The site on this target, an exosome protein from a Candidatus Woesearchaeota archaeon, poses a mixed chemical problem. Its strands expose aromatic and aliphatic side chains, bordered by arginines and polar loops. A binder has to cover the oily patches while offering partners to any polar groups it buries.

Target sequence: MKIAHSVKITAFAKEDEDEDRIKNKMKEMVPFDIEESKVKLKQKTAIGFNERKINIFEILLEKDKHISMFLDNLADRLSDEAKRLVLKQEESRLDENCNFFLRFSKEKLLEENELWLTNQGNCFHIRINIAAFPKKKEKAMDIIRKLFKAES

The starting design is a 91-residue helical minibinder: SKRRKVRRVIRFVRRLERKYEGRRTFTRREALRALRRVHRFAFRVMGHSIDLFFDYILYQLREEVKENPNALKKVLKFIRKTLRDLARRLR

In silico complex, binder last:
Amino acid sequence: MKIAHSVKITAFAKEDEDEDRIKNKMKEMVPFDIEESKVKLKQKTAIGFNERKINIFEILLEKDKHISMFLDNLADRLSDEAKRLVLKQEESRLDENCNFFLRFSKEKLLEENELWLTNQGNCFHIRINIAAFPKKKEKAMDIIRKLFKAES
Amino acid sequence: SKRRKVRRVIRFVRRLERKYEGRRTFTRREALRALRRVHRFAFRVMGHSIDLFFDYILYQLREEVKENPNALKKVLKFIRKTLRDLARRLR
Repeated sequence: MKIAHSVKITAFAKEDEDEDRIKNKMKEMVPFDIEESKVKLKQKTAIGFNERKINIFEILLEKDKHISMFLDNLADRLSDEAKRLVLKQEESRLDENCNFFLRFSKEKLLEENELWLTNQGNCFHIRINIAAFPKKKEKAMDIIRKLFKAES
Repeated sequence: SKRRKVRRVIRFVRRLERKYEGRRTFTRREALRALRRVHRFAFRVMGHSIDLFFDYILYQLREEVKENPNALKKVLKFIRKTLRDLARRLR
């Protein structure tokens, strides 16, 4: 069964942050070798406050096998408590195009390798384009509930 | 529409700019409160589909005013410019 059409992982970094730490953490969130699978980690820059450069890193997963591996691993890593919170917030995290959004604390992932939900902008951002058919929020929520079902 | 929501946030930022028009100095607490108000309003209007770059900029700017609270007016102007650029891209 197809779960999603795509998954996009995004992170931002200041010019003076350790870019390799961030890129390596993004690769670790993906439970397979992205280079062997011909999945690219894209990097671009933007201009922030006081003309300071901001690095933008993106991984886009579009193949069903890659998406399934990523989402299964994500669901396995999340605590039951985190899954319950995601489900409680499911409607607010879902947009009209069936994109589902998660944000994880950059500090917790980089320093402790822990997935902690956050609403802060300094995060590892996950966008899941849910493969709802028909393309309706109700159908997307059914898929989300199966994906993040907690044991208790 | 997304563009209409961004314009609502621009108007909110302009109101804050007008509130502080004659001031030159701010405490850390005042500056952080102003930026938290911008973030809360933006998130209330746009939710989780808030533009990622804009939301990251708000984070950076909160860090900036912790060290330089007197930059608040320059920061608010930058937020408005960033939102204006975003609105242009959204149609």

All structures and binding effects described here are computed, and none has been measured. Each variant is made from the best design so far, called the reference, and compared with it.

## Tryptophan at 59

What happens to affinity when Y59W is introduced? Predicted affinity holds steady. The binder's Tyr59, on helix 3, packs against and hydrogen-bonds to the target's Asn122. Tryptophan loses the bond but covers both Gly121 and Asn122 in that loop, so broader packing may compensate. Tyrosine stays.

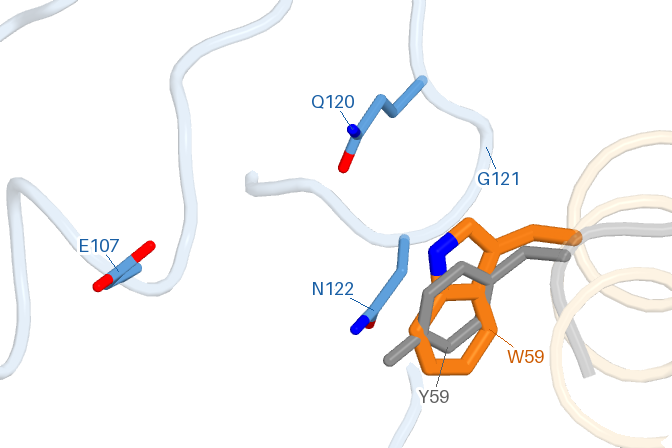
Y59W beside the target's Gly121 and Asn122, with the old side chain gray, the new one orange and target residues blue. Each close-up shows one of several predicted models, with close polar atoms joined by dashes; the text counts only contacts that most of the models share.

## Positions 43 and 78

How do F43W and F78M together affect binding strength? It is computed to be about the same. On binder helix 2, Phe43 only grazes the target's Asn119, whereas tryptophan rests against Arg103 and Asn119. On helix 4, methionine preserves Phe78's packing on the target's Gly48 and Phe49. The added contacts bring no net benefit, and neither change is kept.

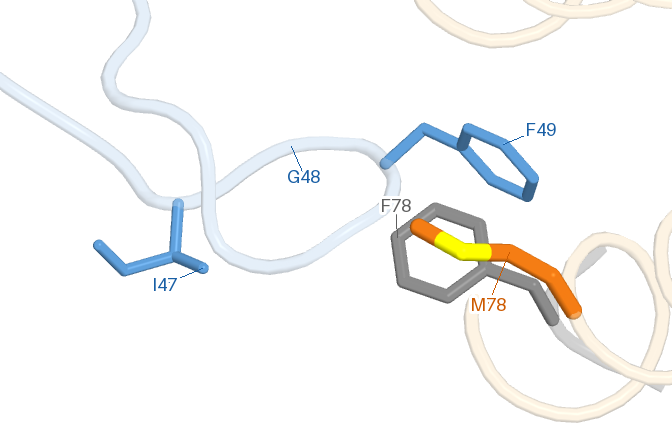
F78M near the target's Ile47, Gly48 and Phe49.

## Phenylalanine at 48

Would the H48F variant bind better or worse than the reference? Neither; it is predicted to bind about as well. The binder's His48, in a loop, lies against the target's Ser92, Arg93 and Phe101. Phenylalanine keeps these contacts and adds Asn119, suggesting that either flat ring fits. Histidine remains.

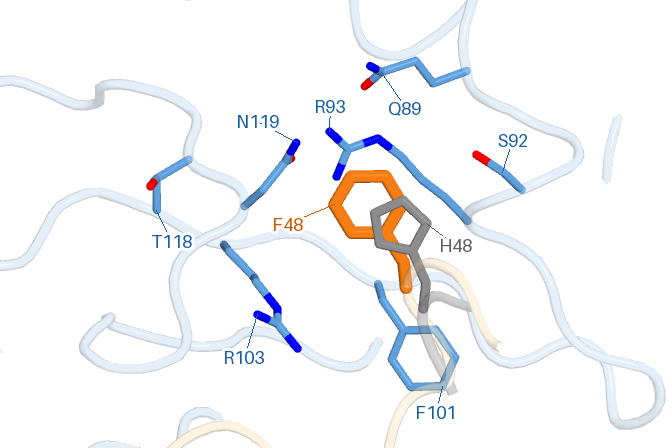
H48F among the target's Ser92, Arg93, Phe101 and Asn119.

## Positions 57 and 62

Are I57V and R62Q together a gain, a loss or a wash? A predicted wash. Both sit on binder helix 3. Ile57 brushes the target's Gly48 and Ile54, and valine brushes only Ile54, while neither arginine nor glutamine at 62 makes a lasting contact. There seems little to lose here, and the reference stands.

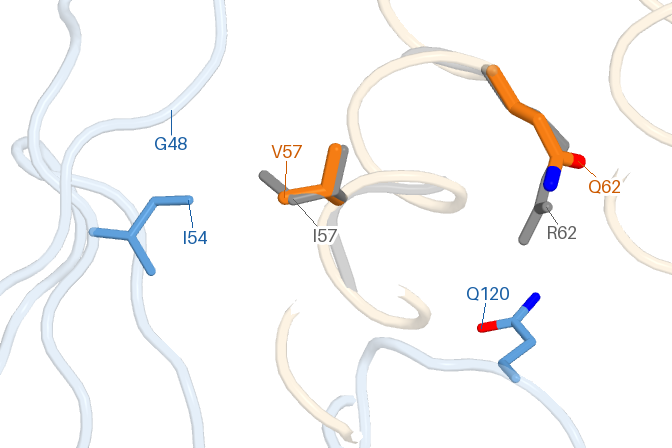
I57V and R62Q with the target's Gly48, Ile54 and Gln120.

## Aspartate at 64

Does E64D strengthen binding? No, modelled binding stays about the same. The binder's Glu64, on helix 3, packs on the target's Phe49 and forms a salt bridge with its Arg52. The shorter aspartate keeps only the bridge, and the binder's Lys74 loses a hydrogen bond to the target's Asn50. Those losses appear tolerable, but the change is not adopted.

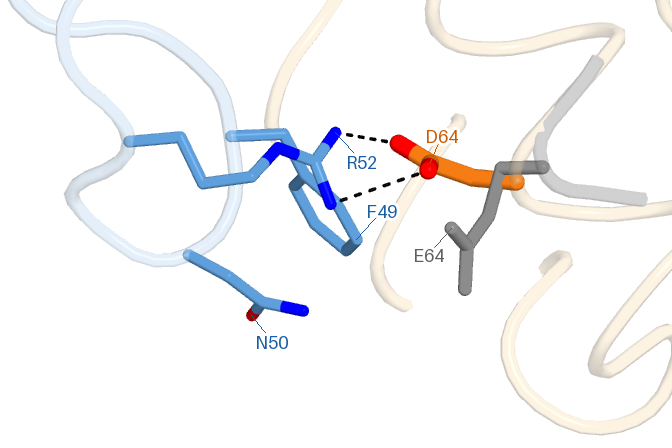
E64D near the target's Phe49, Asn50 and Arg52.

## Positions 48 and 78

Does combining H48D with F78V favor binding or disfavor it? The prediction strongly disfavors it, and the pair is dropped. Aspartate at binder position 48 still meets the target's Arg93 and Phe101 but loses Ser92. Valine at 78 touches the target's Phe49 but no longer Gly48, and the binder's Lys74 and Val75 also leave Phe49. Helix 4 may need a larger side chain to stay seated, though either change could be responsible.

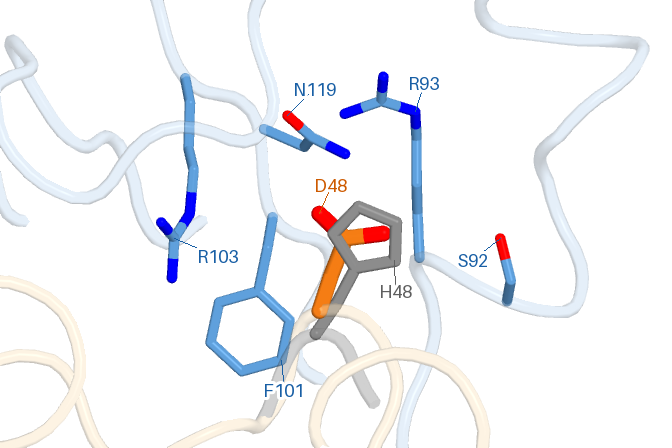
H48D beside the target's Ser92, Arg93 and Phe101.

## Positions 56 and 62

What happens to affinity with Y56V and R62Y? Predicted affinity falls. The binder's Tyr56, on helix 3, packs on the target's Phe12, Ile54 and Asn122 and hydrogen-bonds to the Lys14 backbone. Valine retains only Phe12 and Ile54. Position 62 has no stable contact before or after, so the lost reach at 56 is the likelier cause, although it is not tested alone. Neither change is kept.

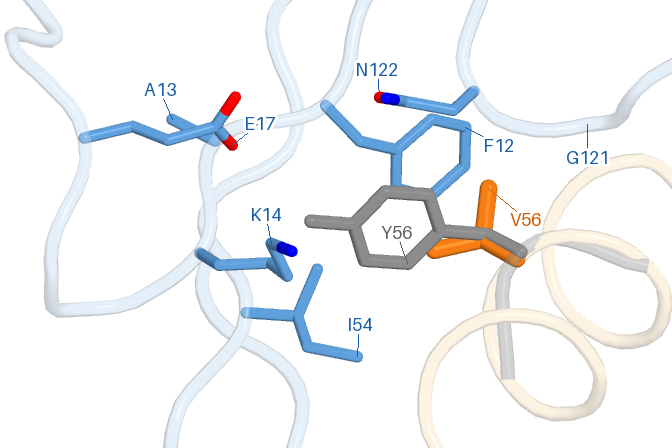
Y56V with the target's Phe12, Lys14, Ile54 and Asn122.

## Lysine at 59

What is the impact of Y59K on binding strength? Computed strength drops sharply, so tyrosine is retained. Lysine only skims the target's Gln120 and Asn122, giving up both the ring's packing and its hydrogen bond to Asn122. Since tryptophan is tolerated without that bond, a broad aromatic face is probably what this position needs.

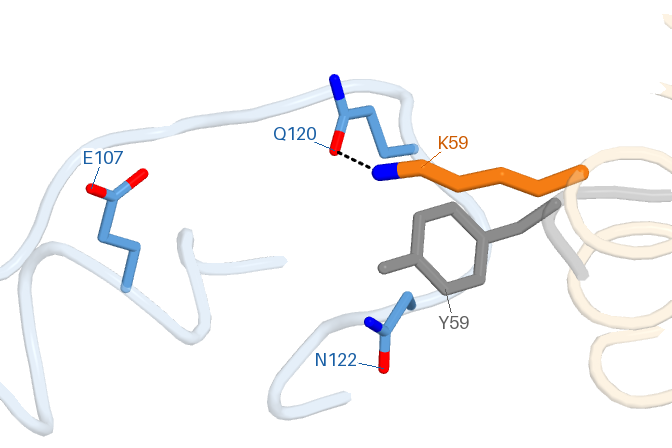
Y59K near the target's Glu107, Gln120 and Asn122.

## Alanine at 74

Would the K74A variant bind better or worse than the reference? The prediction puts them about level. The binder's Lys74, on helix 4, packs on the target's Phe49 and hydrogen-bonds to Asn50. Alanine keeps the packing alone, suggesting that the bond contributes little, perhaps because water can replace it. The reference is unchanged.

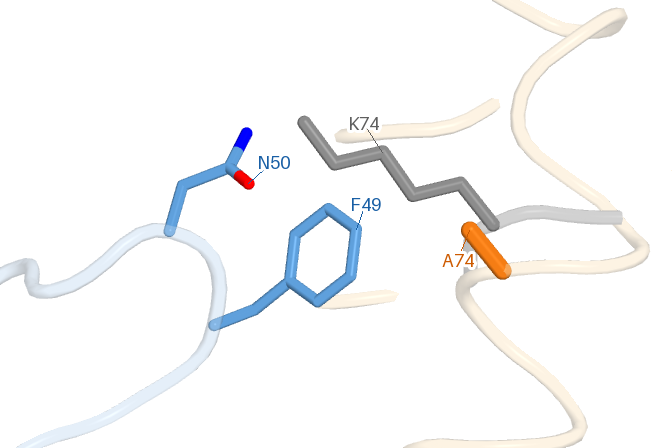
K74A beside the target's Phe49 and Asn50.

## Tyrosine at 78

Is F78Y a gain, a loss or a wash? A predicted gain, and this variant becomes the reference. The binder's Phe78 offers only packing to the target's Gly48 and Phe49. Tyrosine still lies against Phe49 and adds a hydrogen bond to its backbone. The hydroxyl plausibly satisfies a polar group that phenylalanine, methionine and valine side chains cannot.

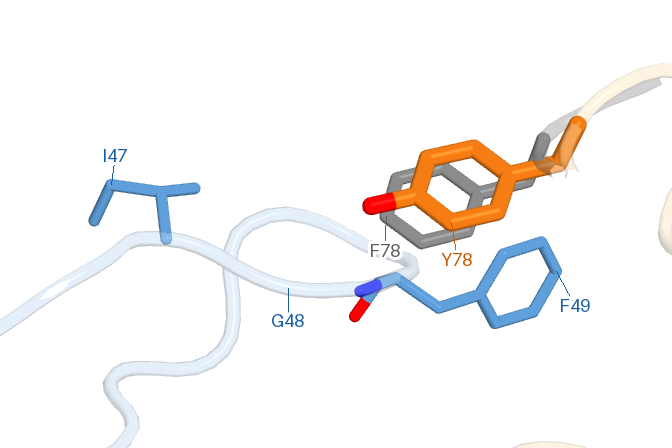
F78Y next to the target's Ile47, Gly48 and Phe49.

## Leucine at 7

Does R7L strengthen binding? No, predicted binding hardly moves. Position 7 is on binder helix 1, where neither arginine nor leucine makes a persistent contact with the target. That probably explains why removing the charge matters so little. Arginine stays.

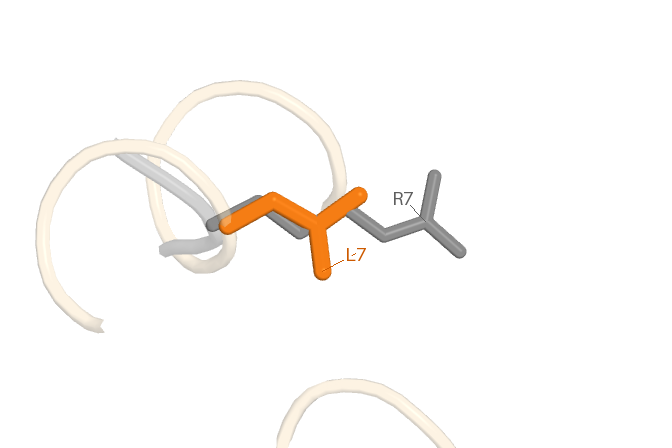
R7L, with no target residue close enough to be drawn.

## Positions 52 and 55

Does pairing L52P with D55N favor binding or disfavor it? The prediction favors it, and both changes enter the reference. Near the start of binder helix 3, where proline is easier to accommodate than mid-helix, Pro52 keeps leucine's contacts with the target's Phe12 and His125 but loses Thr10. Asn55 trades aspartate's salt bridge with the target's Arg103 for a hydrogen bond to the Asn119 backbone, while still touching Gly121.

The binder's His39 also gains a bond to that backbone, and its Phe43 and His48 gain packing on the target's Arg103 and Ser92, respectively. The whole region may settle more closely, but the credit cannot be divided between the changes.

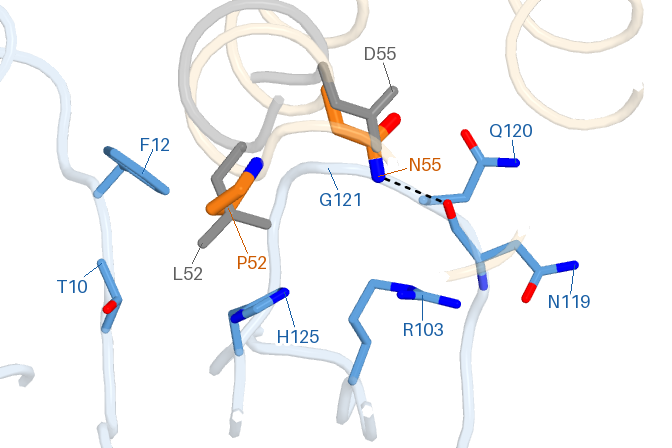
L52P and D55N with the target's Phe12, Arg103, Asn119, Gly121 and His125.

## Positions 2 and 56

What happens to affinity when K2L and Y56I are introduced? It is predicted to fall, so both are left behind. On binder helix 1, leucine loses Lys2's faint contact with the target's Asp95 and Glu96. Isoleucine at 56 keeps the target's Phe12, Gly121 and Asn122 but loses Ile54 and the Lys14 backbone bond. The binder's Tyr59 also loses its bond to Asn122. As with valine, a short branched side chain seems a poor substitute for Tyr56.

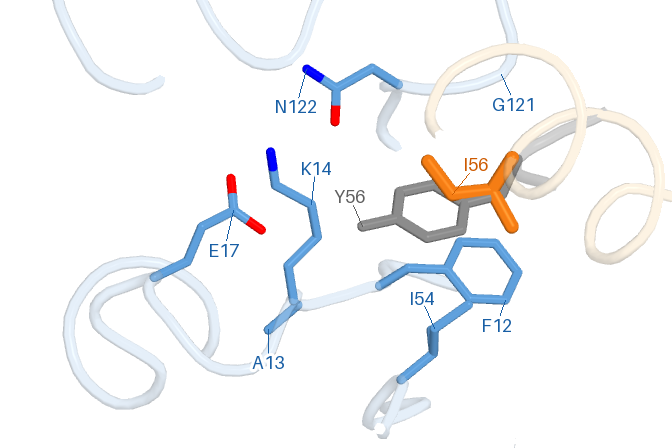
Y56I among the target's Phe12, Lys14, Ile54, Gly121 and Asn122.

## Positions 2 and 53

How do K2L and F53Y affect binding strength? The modelled strength is essentially unaffected, and the reference stands. Leu2 again has no lasting contact. On binder helix 3, tyrosine matches Phe53's packing on the target's Phe12, Ala46, Ile54 and Ile56, with no new hydrogen bond. The tolerance of K2L here points to Y56I as the likelier cause of the previous loss.

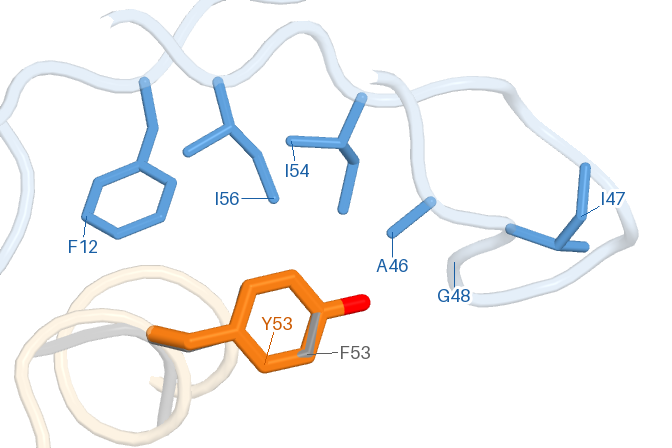
F53Y against the target's Phe12, Ala46, Ile54 and Ile56.

## Valine at 57

Would I57V alone bind better or worse than the reference? Neither; about the same is expected. Removing one methyl group ends the binder residue's glancing contact with the target's Gly48 and leaves a light touch on Ile54. The position appears peripheral, and isoleucine remains.

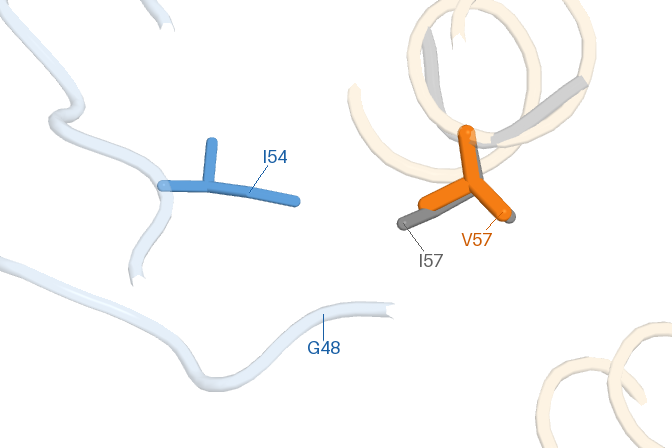
I57V near the target's Gly48 and Ile54.

## Positions 48 and 56

Are H48E and Y56R together a gain, a loss or a wash? A predicted loss, and neither is kept. Glutamate at binder position 48 forms salt bridges with the target's Arg93 and Arg103 but gives up histidine's packing on Phe101 and Arg103. Arginine at 56 keeps tyrosine's packing partners, yet hydrogen-bonds to the target's Asn122 instead of the Lys14 backbone, while the binder's Tyr59 loses its Asn122 bond. The new charge pairs apparently cannot make up for losing both rings, though neither change is isolated.

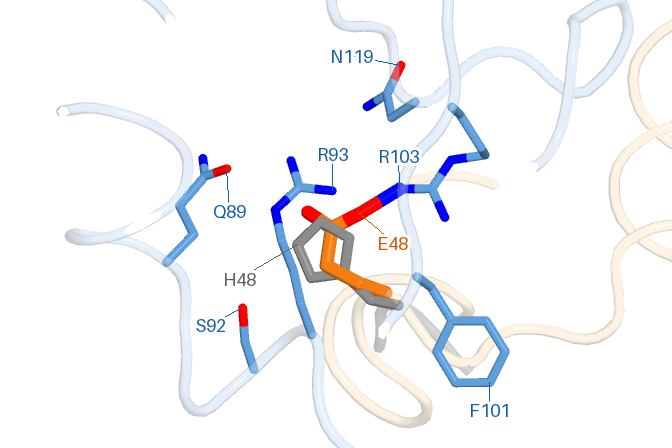
H48E with the target's Ser92, Arg93, Phe101 and Arg103.

## Serine at 62

Does R62S strengthen binding? No, computed binding stays about the same. In this reference the binder's Arg62 hydrogen-bonds to the target's Gln120, a contact that serine loses. The bond seems dispensable, but with no improvement arginine is retained.

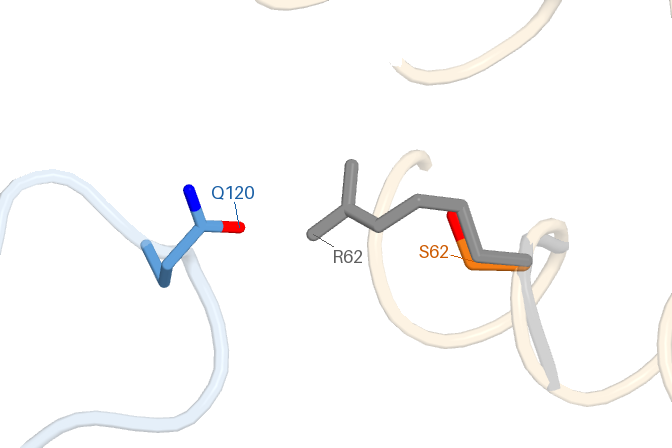
R62S beside the target's Gln120.

## What the target asks of a binder

The best design carries L52P, D55N and F78Y. It has a confidently modelled interface and is predicted to bind far better than the starting design.

Final sequence: SKRRKVRRVIRFVRRLERKYEGRRTFTRREALRALRRVHRFAFRVMGHSIDPFFNYILYQLREEVKENPNALKKVLKYIRKTLRDLARRLR

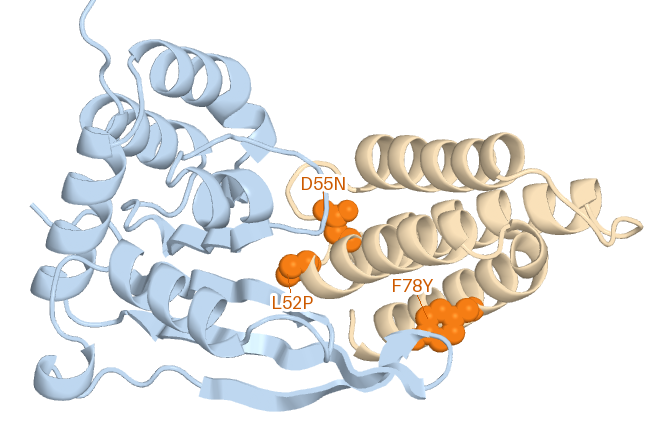
The final complex, with the target pale blue, the binder pale orange and side chains that differ from the start as orange spheres.

The predictions favor aromatic side chains along binder helix 3. Phenylalanine or tyrosine at 53 covers the hydrophobic strands around the target's Phe12, Tyr56 reaches across them to the Lys14 backbone, and tyrosine or tryptophan at 59 rests on the Gly121–Asn122 loop. Binder position 48 accepts histidine or phenylalanine against the target's Arg93 and Phe101.

The binder's Leu61, Glu64, Lys74, Val75 and Tyr78 surround the target's Phe49, with tyrosine preferred at 78. Both predicted gains include new hydrogen bonds to the target's backbone, one from Tyr78 and others accompanying the Pro52–Asn55 pair. Binder positions 2, 7, 57, 62, 64 and 74 appear more forgiving.

The predictions argue most clearly against lysine at binder position 59. On the evidence of paired changes, they also discourage replacing Tyr56, shrinking 78 to valine, or putting an acid at 48, even with the target's arginines close by.